Mutational analysis of a minibinder against a Capnocytophaga leucine-rich repeat protein

The target was a leucine-rich repeat domain-containing protein from Capnocytophaga, possibly a single domain of it.

Target sequence: MKKYVLNQERNTLLKWLDHSSNIVDMQKDTFLKDITIIGECAFLDCITLEEVILPNKLTTIKHGAFLGCQKLTKIHIPDSVTQWEFSAFLCCESLDFSTLPKRIIETKLNQTIDMPDFIERLLYERINF

Starting binder sequence: MSLQRQYNKQARRIIRKVNDNFSPEQIRKLIEILEEVIDELGGDERDKRIFILALIILLRRKL

This is the structural model for those sequences.
């Protein structure tokens, strides 16, 4: 059974498919150990995932990469990661953000007002309750 | 406060309001509308798309 999807160049994890996993060790996989990019929403809603061991060549973690990984408690971000998106760990309810590298957690707030207001207007305009 | 924490706080507030005021059938309708909105968003609206995906995830967990 296929556990994941890579792009054609085999440098990007596009999607994790094995939603029964609690530990994903990418350094022990022949192809995953060499990827450089965790793709957008690659681990979307992987609700059993507790730990991820990222490959040492990783440079980039895209939007929503771990969105909804509600049991994720252990993730080691290698020093090679230099590009990340603010939403990568959204809805990671078990993750202690103080354990992430300082460079990952230092994000200046600049547009959050637009996001909540957009959703509230959408609910008002499109839902007849 | 990080942008991630602010978004999580706002998402939980919205979900609580929905759960307090919407039936399961209405929540399913809301999810369908949110999925349509995602399809309407342009490539430069990734932050909105990700936030809406977070809402859909949280709403489905309550059903």
């Amino acid at each position: 059974m296929k556990k994941y999807v890579l792009n054609q160049e085999r440098n990007t994890l596009l999607k994790w498919l094995d939603h029964s996993s609690n530990i994903v060790d990418m350094q022990k996989d022949t192809f995953l150990k060499d990827i450089t990019i965790i793709g957008e929403c690659a681990f979307l809603d992987c609700i059993t995932l507790e730990e991820v061991i990222l490959p040492n060549k990783l440079t980039t973690i895209k939007h929503g990469a771990f969105l909804g990984c509600q049991k994720l408690t252990k993730i080691h971000i290698p020093d090679s990661v230099t590009q990340w998106e603010f939403s990568a760990f959204l809805c990671c309810e078990s993750l202690d953000f103080s354990t992430l590298p300082k460079r990952i957690i230092e994000t200046k707030l600049n547009q959050t007002i637009d996001m909540p207001d957009f959703i509230e207007r959408l609910l008002y305009e499109r839902i007849n309750f | 406060m990080s942008l991630q924490r602010q978004y999580n706080k706002q998402a939980r507030r919205i979900i609580r309001k929905v759960n307090d005021n919407f039936s399961p059938e209405q929540i399913r309708k809301l999810i369908e509308i949110l999925e349509e909105v995602i399809d309407e968003l342009g490539g430069d609206e990734r932050d909105k798309r990700i936030f809406i995906l977070a809402l859909i995830i949280l709403l489905r967990r309550k059903l």

All structures and binding changes were computational predictions, and none was checked by experiment.

The first variant carried N8D in binder helix 1. The starting design could not be placed reliably on the target, so Asn8 had no assignable contacts. Predicted binding was unchanged. The added negative charge did not settle the binding mode, and the starting design remained the parent sequence.

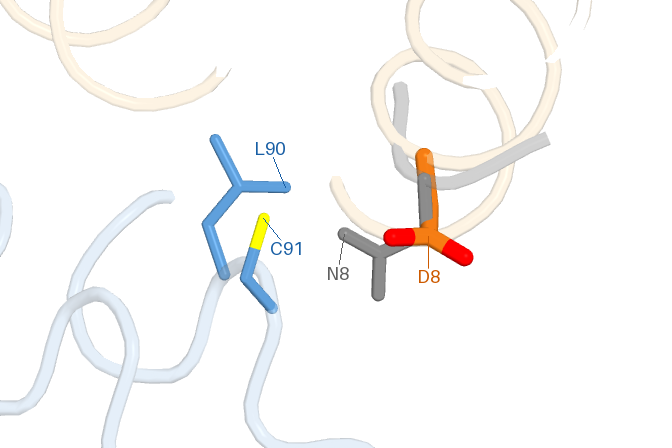
N8D near target Leu90 and Cys91, with the old side chain in gray, the new one in orange and target residues in blue. Here and below, any dashes link polar atoms that lie close in one sampled model; only those that persist from model to model count as bonds in the text.

Y7I exchanged an aromatic residue in helix 1, also without known contacts, for a branched aliphatic one. Predicted binding again stayed level. The position of the binder was still uncertain, and the mutation was not kept.

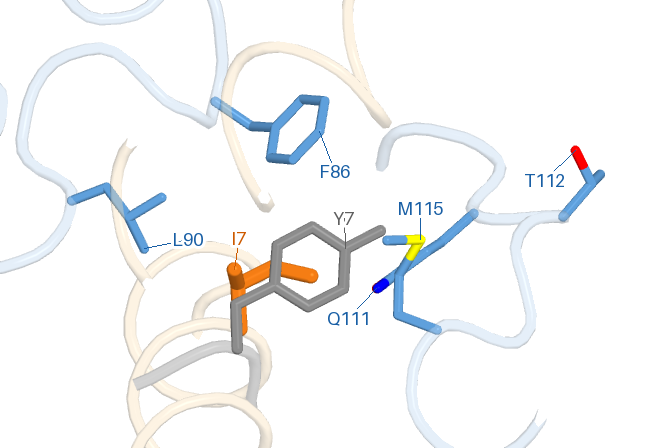
Y7I with target Phe86, Leu90, Thr112 and Met115.

I14T+I57K replaced isoleucines in helices 1 and 3, neither with an established partner. This pair reduced predicted binding and was dropped. Losing two hydrophobic side chains may have been costly, but no dependable complex was available to show why.

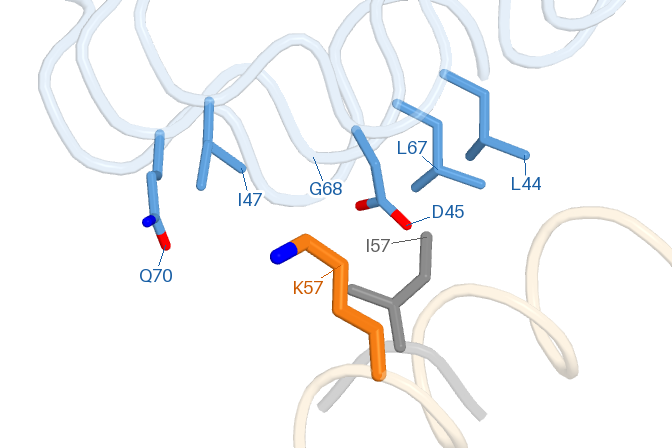
I57K with target Leu44, Asp45, Ile47 and Leu67.

Q4L+R5M+I50M changed two polar residues in helix 1 and an isoleucine in helix 3, all still lacking defined contacts. Predicted binding was greatly improved, and the binder now took up a well-defined position. Leu4 lay against target Phe89, Leu90 and Phe97, and Met5 also reached Phe97. Met50 fitted among target Glu40, Cys41, His63, Gly64, Leu67 and Ser87. Nonpolar residues probably suited the aromatic patch better than glutamine and arginine, while flexible methionine could follow an uneven surface. The individual contributions were not separated, and all three mutations entered the parent sequence.

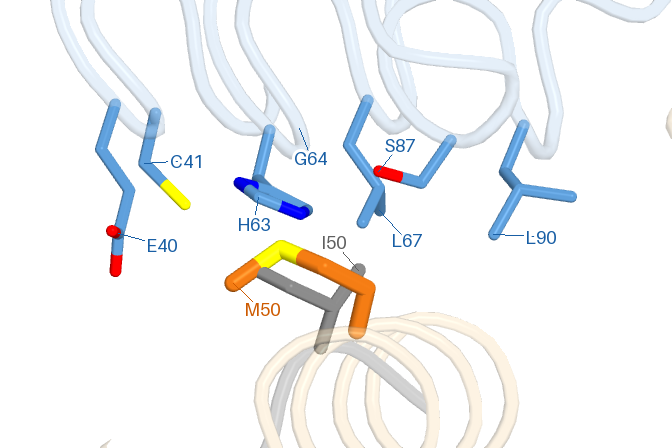
I50M with target Cys41, His63, Leu67 and Ser87.

In helix 2, I33V+L34F altered Ile33, which touched target Leu122, Arg126 and Ile127, and Leu34, which only grazed Ile119 and Leu122. The result was improved predicted binding. Val33 kept Arg126 and Ile127, and Phe34 rested on target Leu122 and Leu123. Binder Leu3 and Phe51 gained contacts with target Thr112 and Ile119, respectively, although binder Lys17 lost its salt bridge to Glu120 and binder Phe22 left Leu123. A smaller side chain beside a larger one may have seated the helix better on this hydrophobic surface. Both mutations were carried forward.

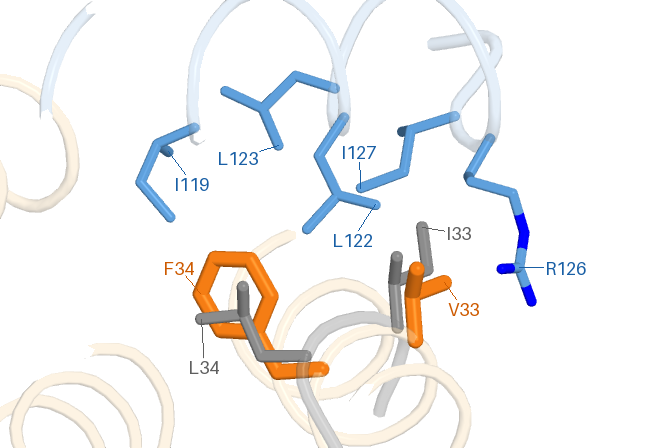
I33V+L34F with target Leu122, Leu123, Arg126 and Ile127.

R46M replaced a helix 3 arginine that formed a salt bridge with target Glu40 and leaned on His63. Predicted binding improved, and the mutation joined the parent sequence. Met46 made nonpolar contact with both target residues, while binder Met50 no longer reached target Glu40. The salt bridge may have barely repaid the cost of stripping water from its charges, whereas methionine could cover the same site without burying a charge of its own.

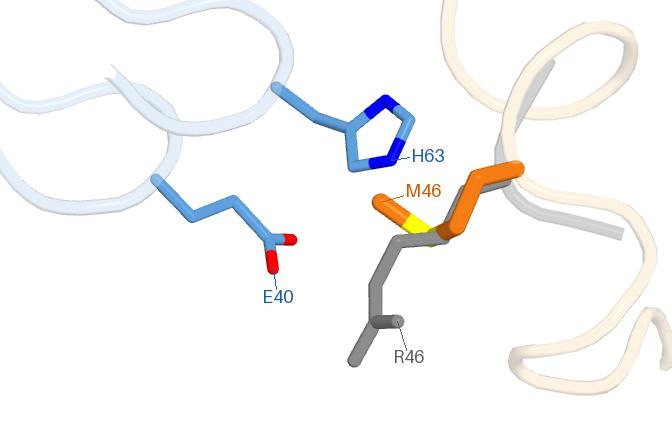
R46M with target Glu40 and His63.

Y7F+D47Y+M50W involved three interface residues. Binder Tyr7 touched target Phe86 and Met115 and hydrogen-bonded to the Ile113 backbone, Asp47 touched Phe86, and Met50 lay on Cys41, His63, Leu67 and Ser87. A large reduction in predicted binding followed, and the variant was discarded. Phe7 lacked the hydrogen bond, Tyr47 added target Ile113, and Trp50 gained Glu40 and a hydrogen bond to His63 but lost Leu67. Elsewhere, some contacts formed, but binder Leu4, Met46 and Lys48 each lost one. Two bulky rings on helix 3 may have shifted the binder out of its fit.

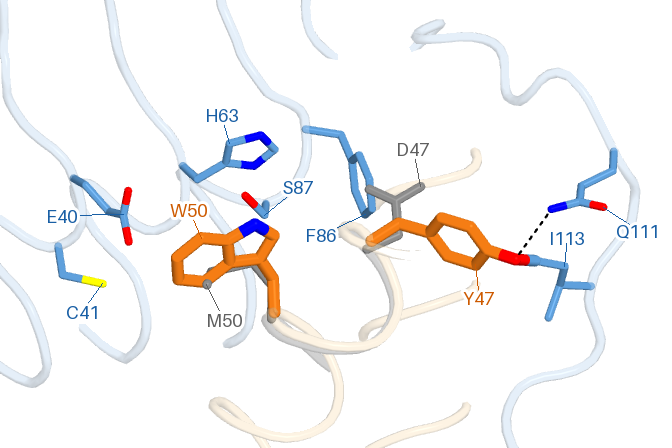
M50W+D47Y with target Cys41, His63, Phe86 and Ile113.

K48R modified a helix 3 lysine lying against target Ile113 and Phe118. It left predicted binding unchanged and was not adopted. Arg48 kept Phe118 and traded Ile113 for Met115, suggesting that the aliphatic stem of either residue served equally well.

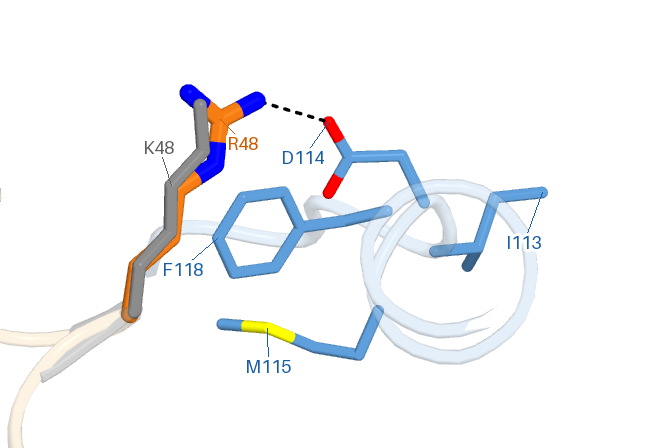
K48R with target Ile113, Met115 and Phe118.

L30Y+I52M+L55P changed binder Leu30, which touched target Leu123 and Ile127, together with Ile52 on Phe118 and Leu55 on Ile119. Predicted binding was sharply reduced, so the parent sequence stood. Tyr30 retained only Ile127, Met52 added Leu122, and Pro55 had no persistent target contact. Proline lacks the amide hydrogen needed within a helix, making distortion of helix 3 a likely cause, though it was not tested alone.

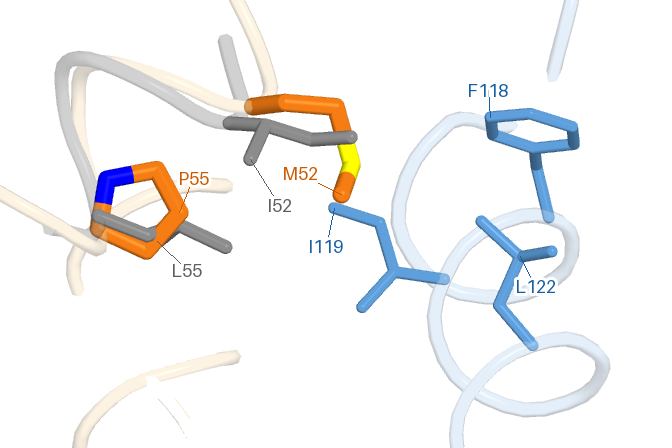
I52M+L55P with target Phe118, Ile119 and Leu122.

V33M+E40D acted on helix 2, where binder Val33 touched target Arg126 and Ile127 and binder Glu40 formed a salt bridge with Arg126. The variant showed reduced predicted binding and was set aside. Both new residues kept these interactions, but binder Gln26 lost target Phe129 and binder Leu30 lost Ile127. The longer methionine or the shorter acid may have pulled the start of helix 2 away from the target.

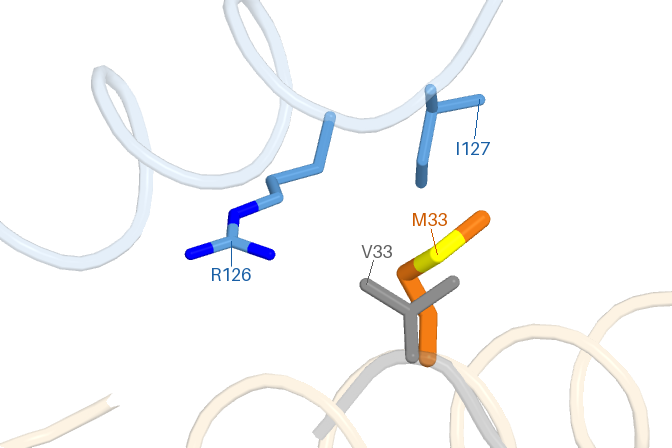
V33M with target Arg126 and Ile127.

I57V shortened a helix 3 residue in contact with target Leu44 and Asp45. Predicted binding was unaffected, and the parent sequence kept Ile57. Val57 touched Asp45 and Leu67, apparently exchanging one leucine for an equally useful one.

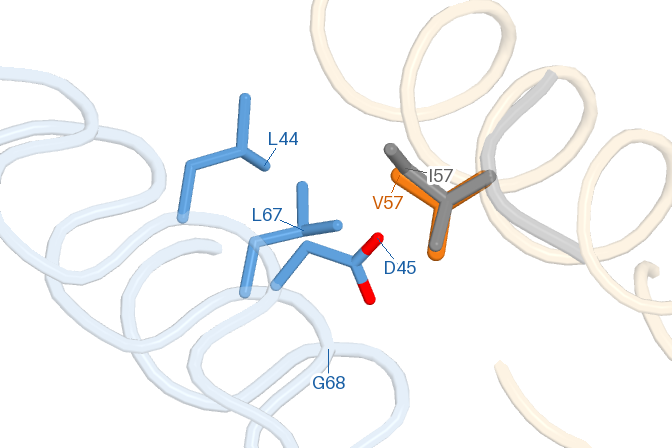
I57V with target Leu44, Asp45 and Leu67.

Y7M+E32D replaced binder Tyr7, with its Phe86 and Met115 contacts and hydrogen bond to target Ile113, and Glu32, which had no lasting contact. No change in predicted binding resulted, and neither mutation was retained. Met7 preserved the nonpolar contacts without the hydrogen bond, Asp32 stayed off the interface, and binder Ile14 gained target Pro116. The hydrogen bond thus appeared dispensable, making its loss a less likely explanation for the earlier variant containing Y7F.

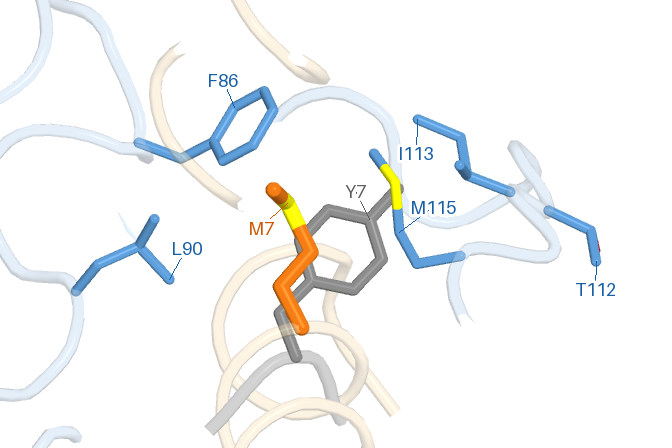
Y7M with target Phe86, Ile113 and Met115.

Y7M+F22Q+I57V combined the same changes at Tyr7 and Ile57 with one at binder Phe22, a loop residue touching target Phe129. Predicted binding matched that of the parent sequence, which was kept. Met7 and Val57 behaved as before, and Gln22 still reached Phe129, so an aromatic ring seemed unnecessary there. A new salt bridge from binder Arg61 to target Glu93 may have offset contacts lost by binder Leu4, Gln26 and Met50.

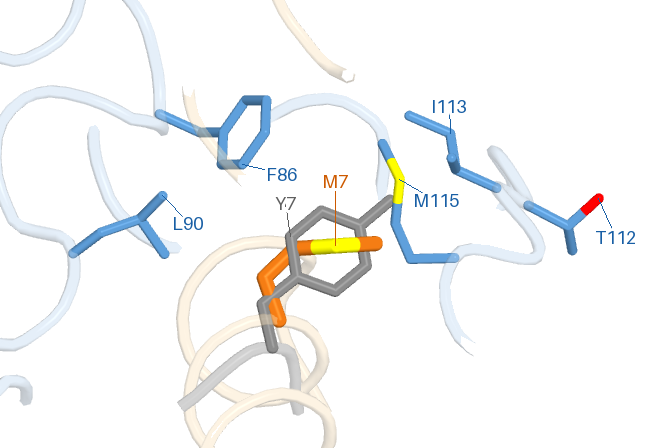
Y7M with target Phe86, Leu90, Ile113 and Met115.

Y7M+N8D+L30T again replaced Tyr7, along with binder Asn8, which touched target Phe97 and hydrogen-bonded to the Cys91 backbone, and Leu30, on Leu123 and Ile127. Predicted binding was unchanged, and the variant was not taken further. Met7 stayed on Phe86 and Met115, Asp8 kept the interactions of asparagine and added Leu90, and Thr30 held only Ile127. Binder Arg61 again paired with target Glu93, while binder Asp47 came close to the like-charged target Glu85. These gains and losses probably balanced.

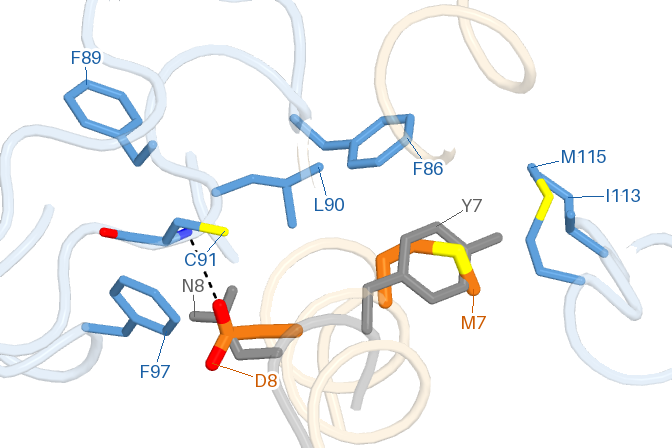
Y7M+N8D with target Phe86, Leu90, Cys91, Phe97 and Met115.

K29S+F51M+A54Y altered binder Lys29, on target Phe129, Phe51, on Met115 and Ile119, and Ala54, on Leu90. Predicted binding was strongly reduced, and the mutations were rejected. Ser29 made no stable contact, Met51 lost Ile119, and Tyr54 lay against target Leu67, Gly68 and Cys91 instead of Leu90. Binder Leu58 also lost Cys91, and binder Arg61 lost Gly68 and Gln70. A tyrosine in the space of an alanine plausibly wedged the end of helix 3 away, with the other two mutations possibly adding to the loss.

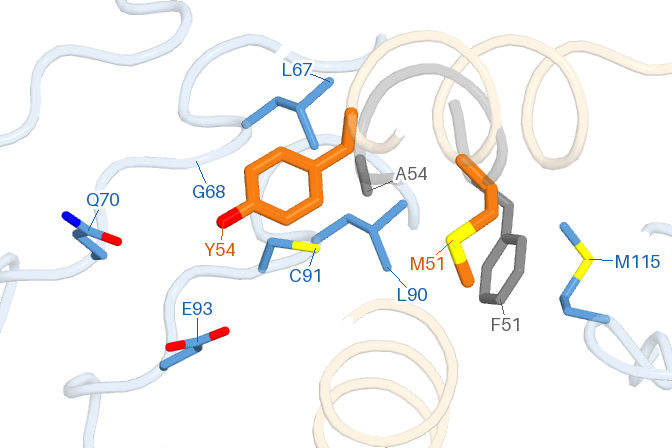
F51M+A54Y with target Leu67, Gly68, Leu90, Cys91 and Met115.

V37Y+D47N+L53E changed binder Val37, on target Leu122, Asp47, on Phe86, and Leu53, on Leu44 and Leu67. Here predicted binding was greatly reduced, leaving the parent sequence in place. Tyr37 spread onto target Phe118 and Arg126 and Asn47 kept Phe86, but Glu53 only brushed Leu67. Binder Lys48 and Ile52 lost target Ile113 and Phe118, respectively, although the Lys17 salt bridge returned. An acid was probably ill suited to the leucine patch, and Tyr37 may have displaced Ile52.

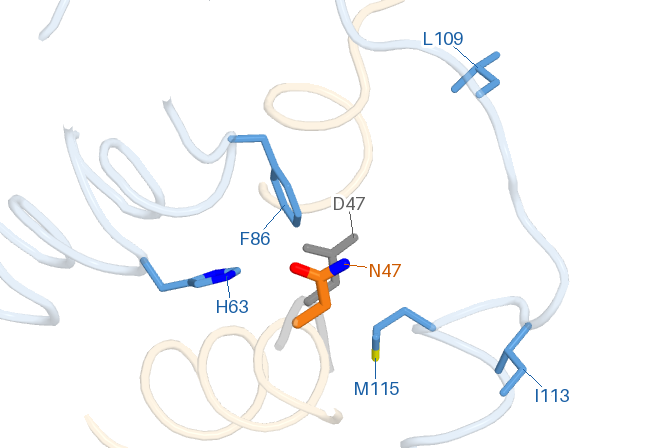
D47N with target His63, Phe86 and Ile113.

F51Y added a hydroxyl to the helix 3 ring that touched target Met115 and Ile119. Predicted binding was reduced, and Phe51 was retained. Tyr51 kept both contacts, but binder Leu53 lost target Leu67. The hydroxyl probably found no partner in these nonpolar surroundings and nudged the helix aside.

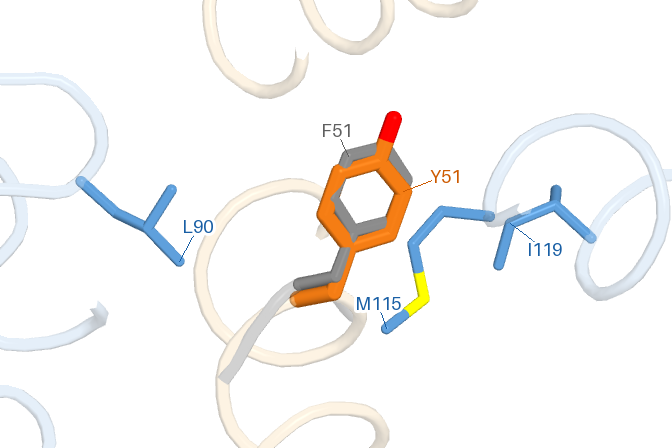
F51Y with target Leu90, Met115 and Ile119.

The best design overall carried Q4L+R5M+I33V+L34F+R46M+I50M. Its predicted binding was greatly improved over the start, and its interface was modelled with confidence.

Final binder sequence: MSLLMQYNKQARRIIRKVNDNFSPEQIRKLIEVFEEVIDELGGDEMDKRMFILALIILLRRKL

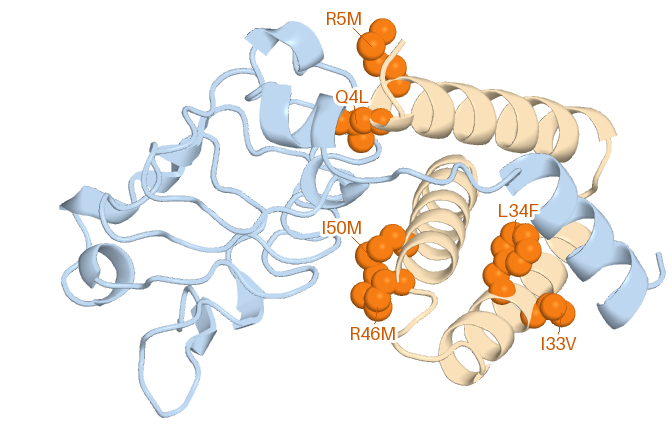
The final complex, with the target in pale blue, the binder in pale orange and side chains that differ from the start as orange spheres.

The predictions favored a broad, mostly hydrophobic interface involving all three binder helices. In helix 1, Leu4 and Met5 covered the target patch around Phe89, Leu90 and Phe97, and either tyrosine or methionine at position 7 served against Phe86 and Met115. In helix 2, Val33 and Val37 faced target Leu122, Arg126 and Ile127. Phe34 was favored together with Val33, although it was not among the contacts of the final model. Helix 3 was best with methionines at positions 46 and 50 near target His63, phenylalanine at 51 against Met115 and Ile119, leucines at 53 and 55, a small residue at 54, and isoleucine or valine at 57. Salt bridges joined binder Arg12, Glu40 and Arg61 to target Glu93, Arg126 and Asp45, respectively, but at position 46 nonpolar contact was preferred to a salt bridge.

The predictions disfavored a hydroxyl on the ring at position 51. They also argued against large rings at 47, 50 or 54, a charge at 53 or 57, proline within helix 3, and methionine at 33 paired with aspartate at 40, although each of these was seen only in a variant with more than one mutation.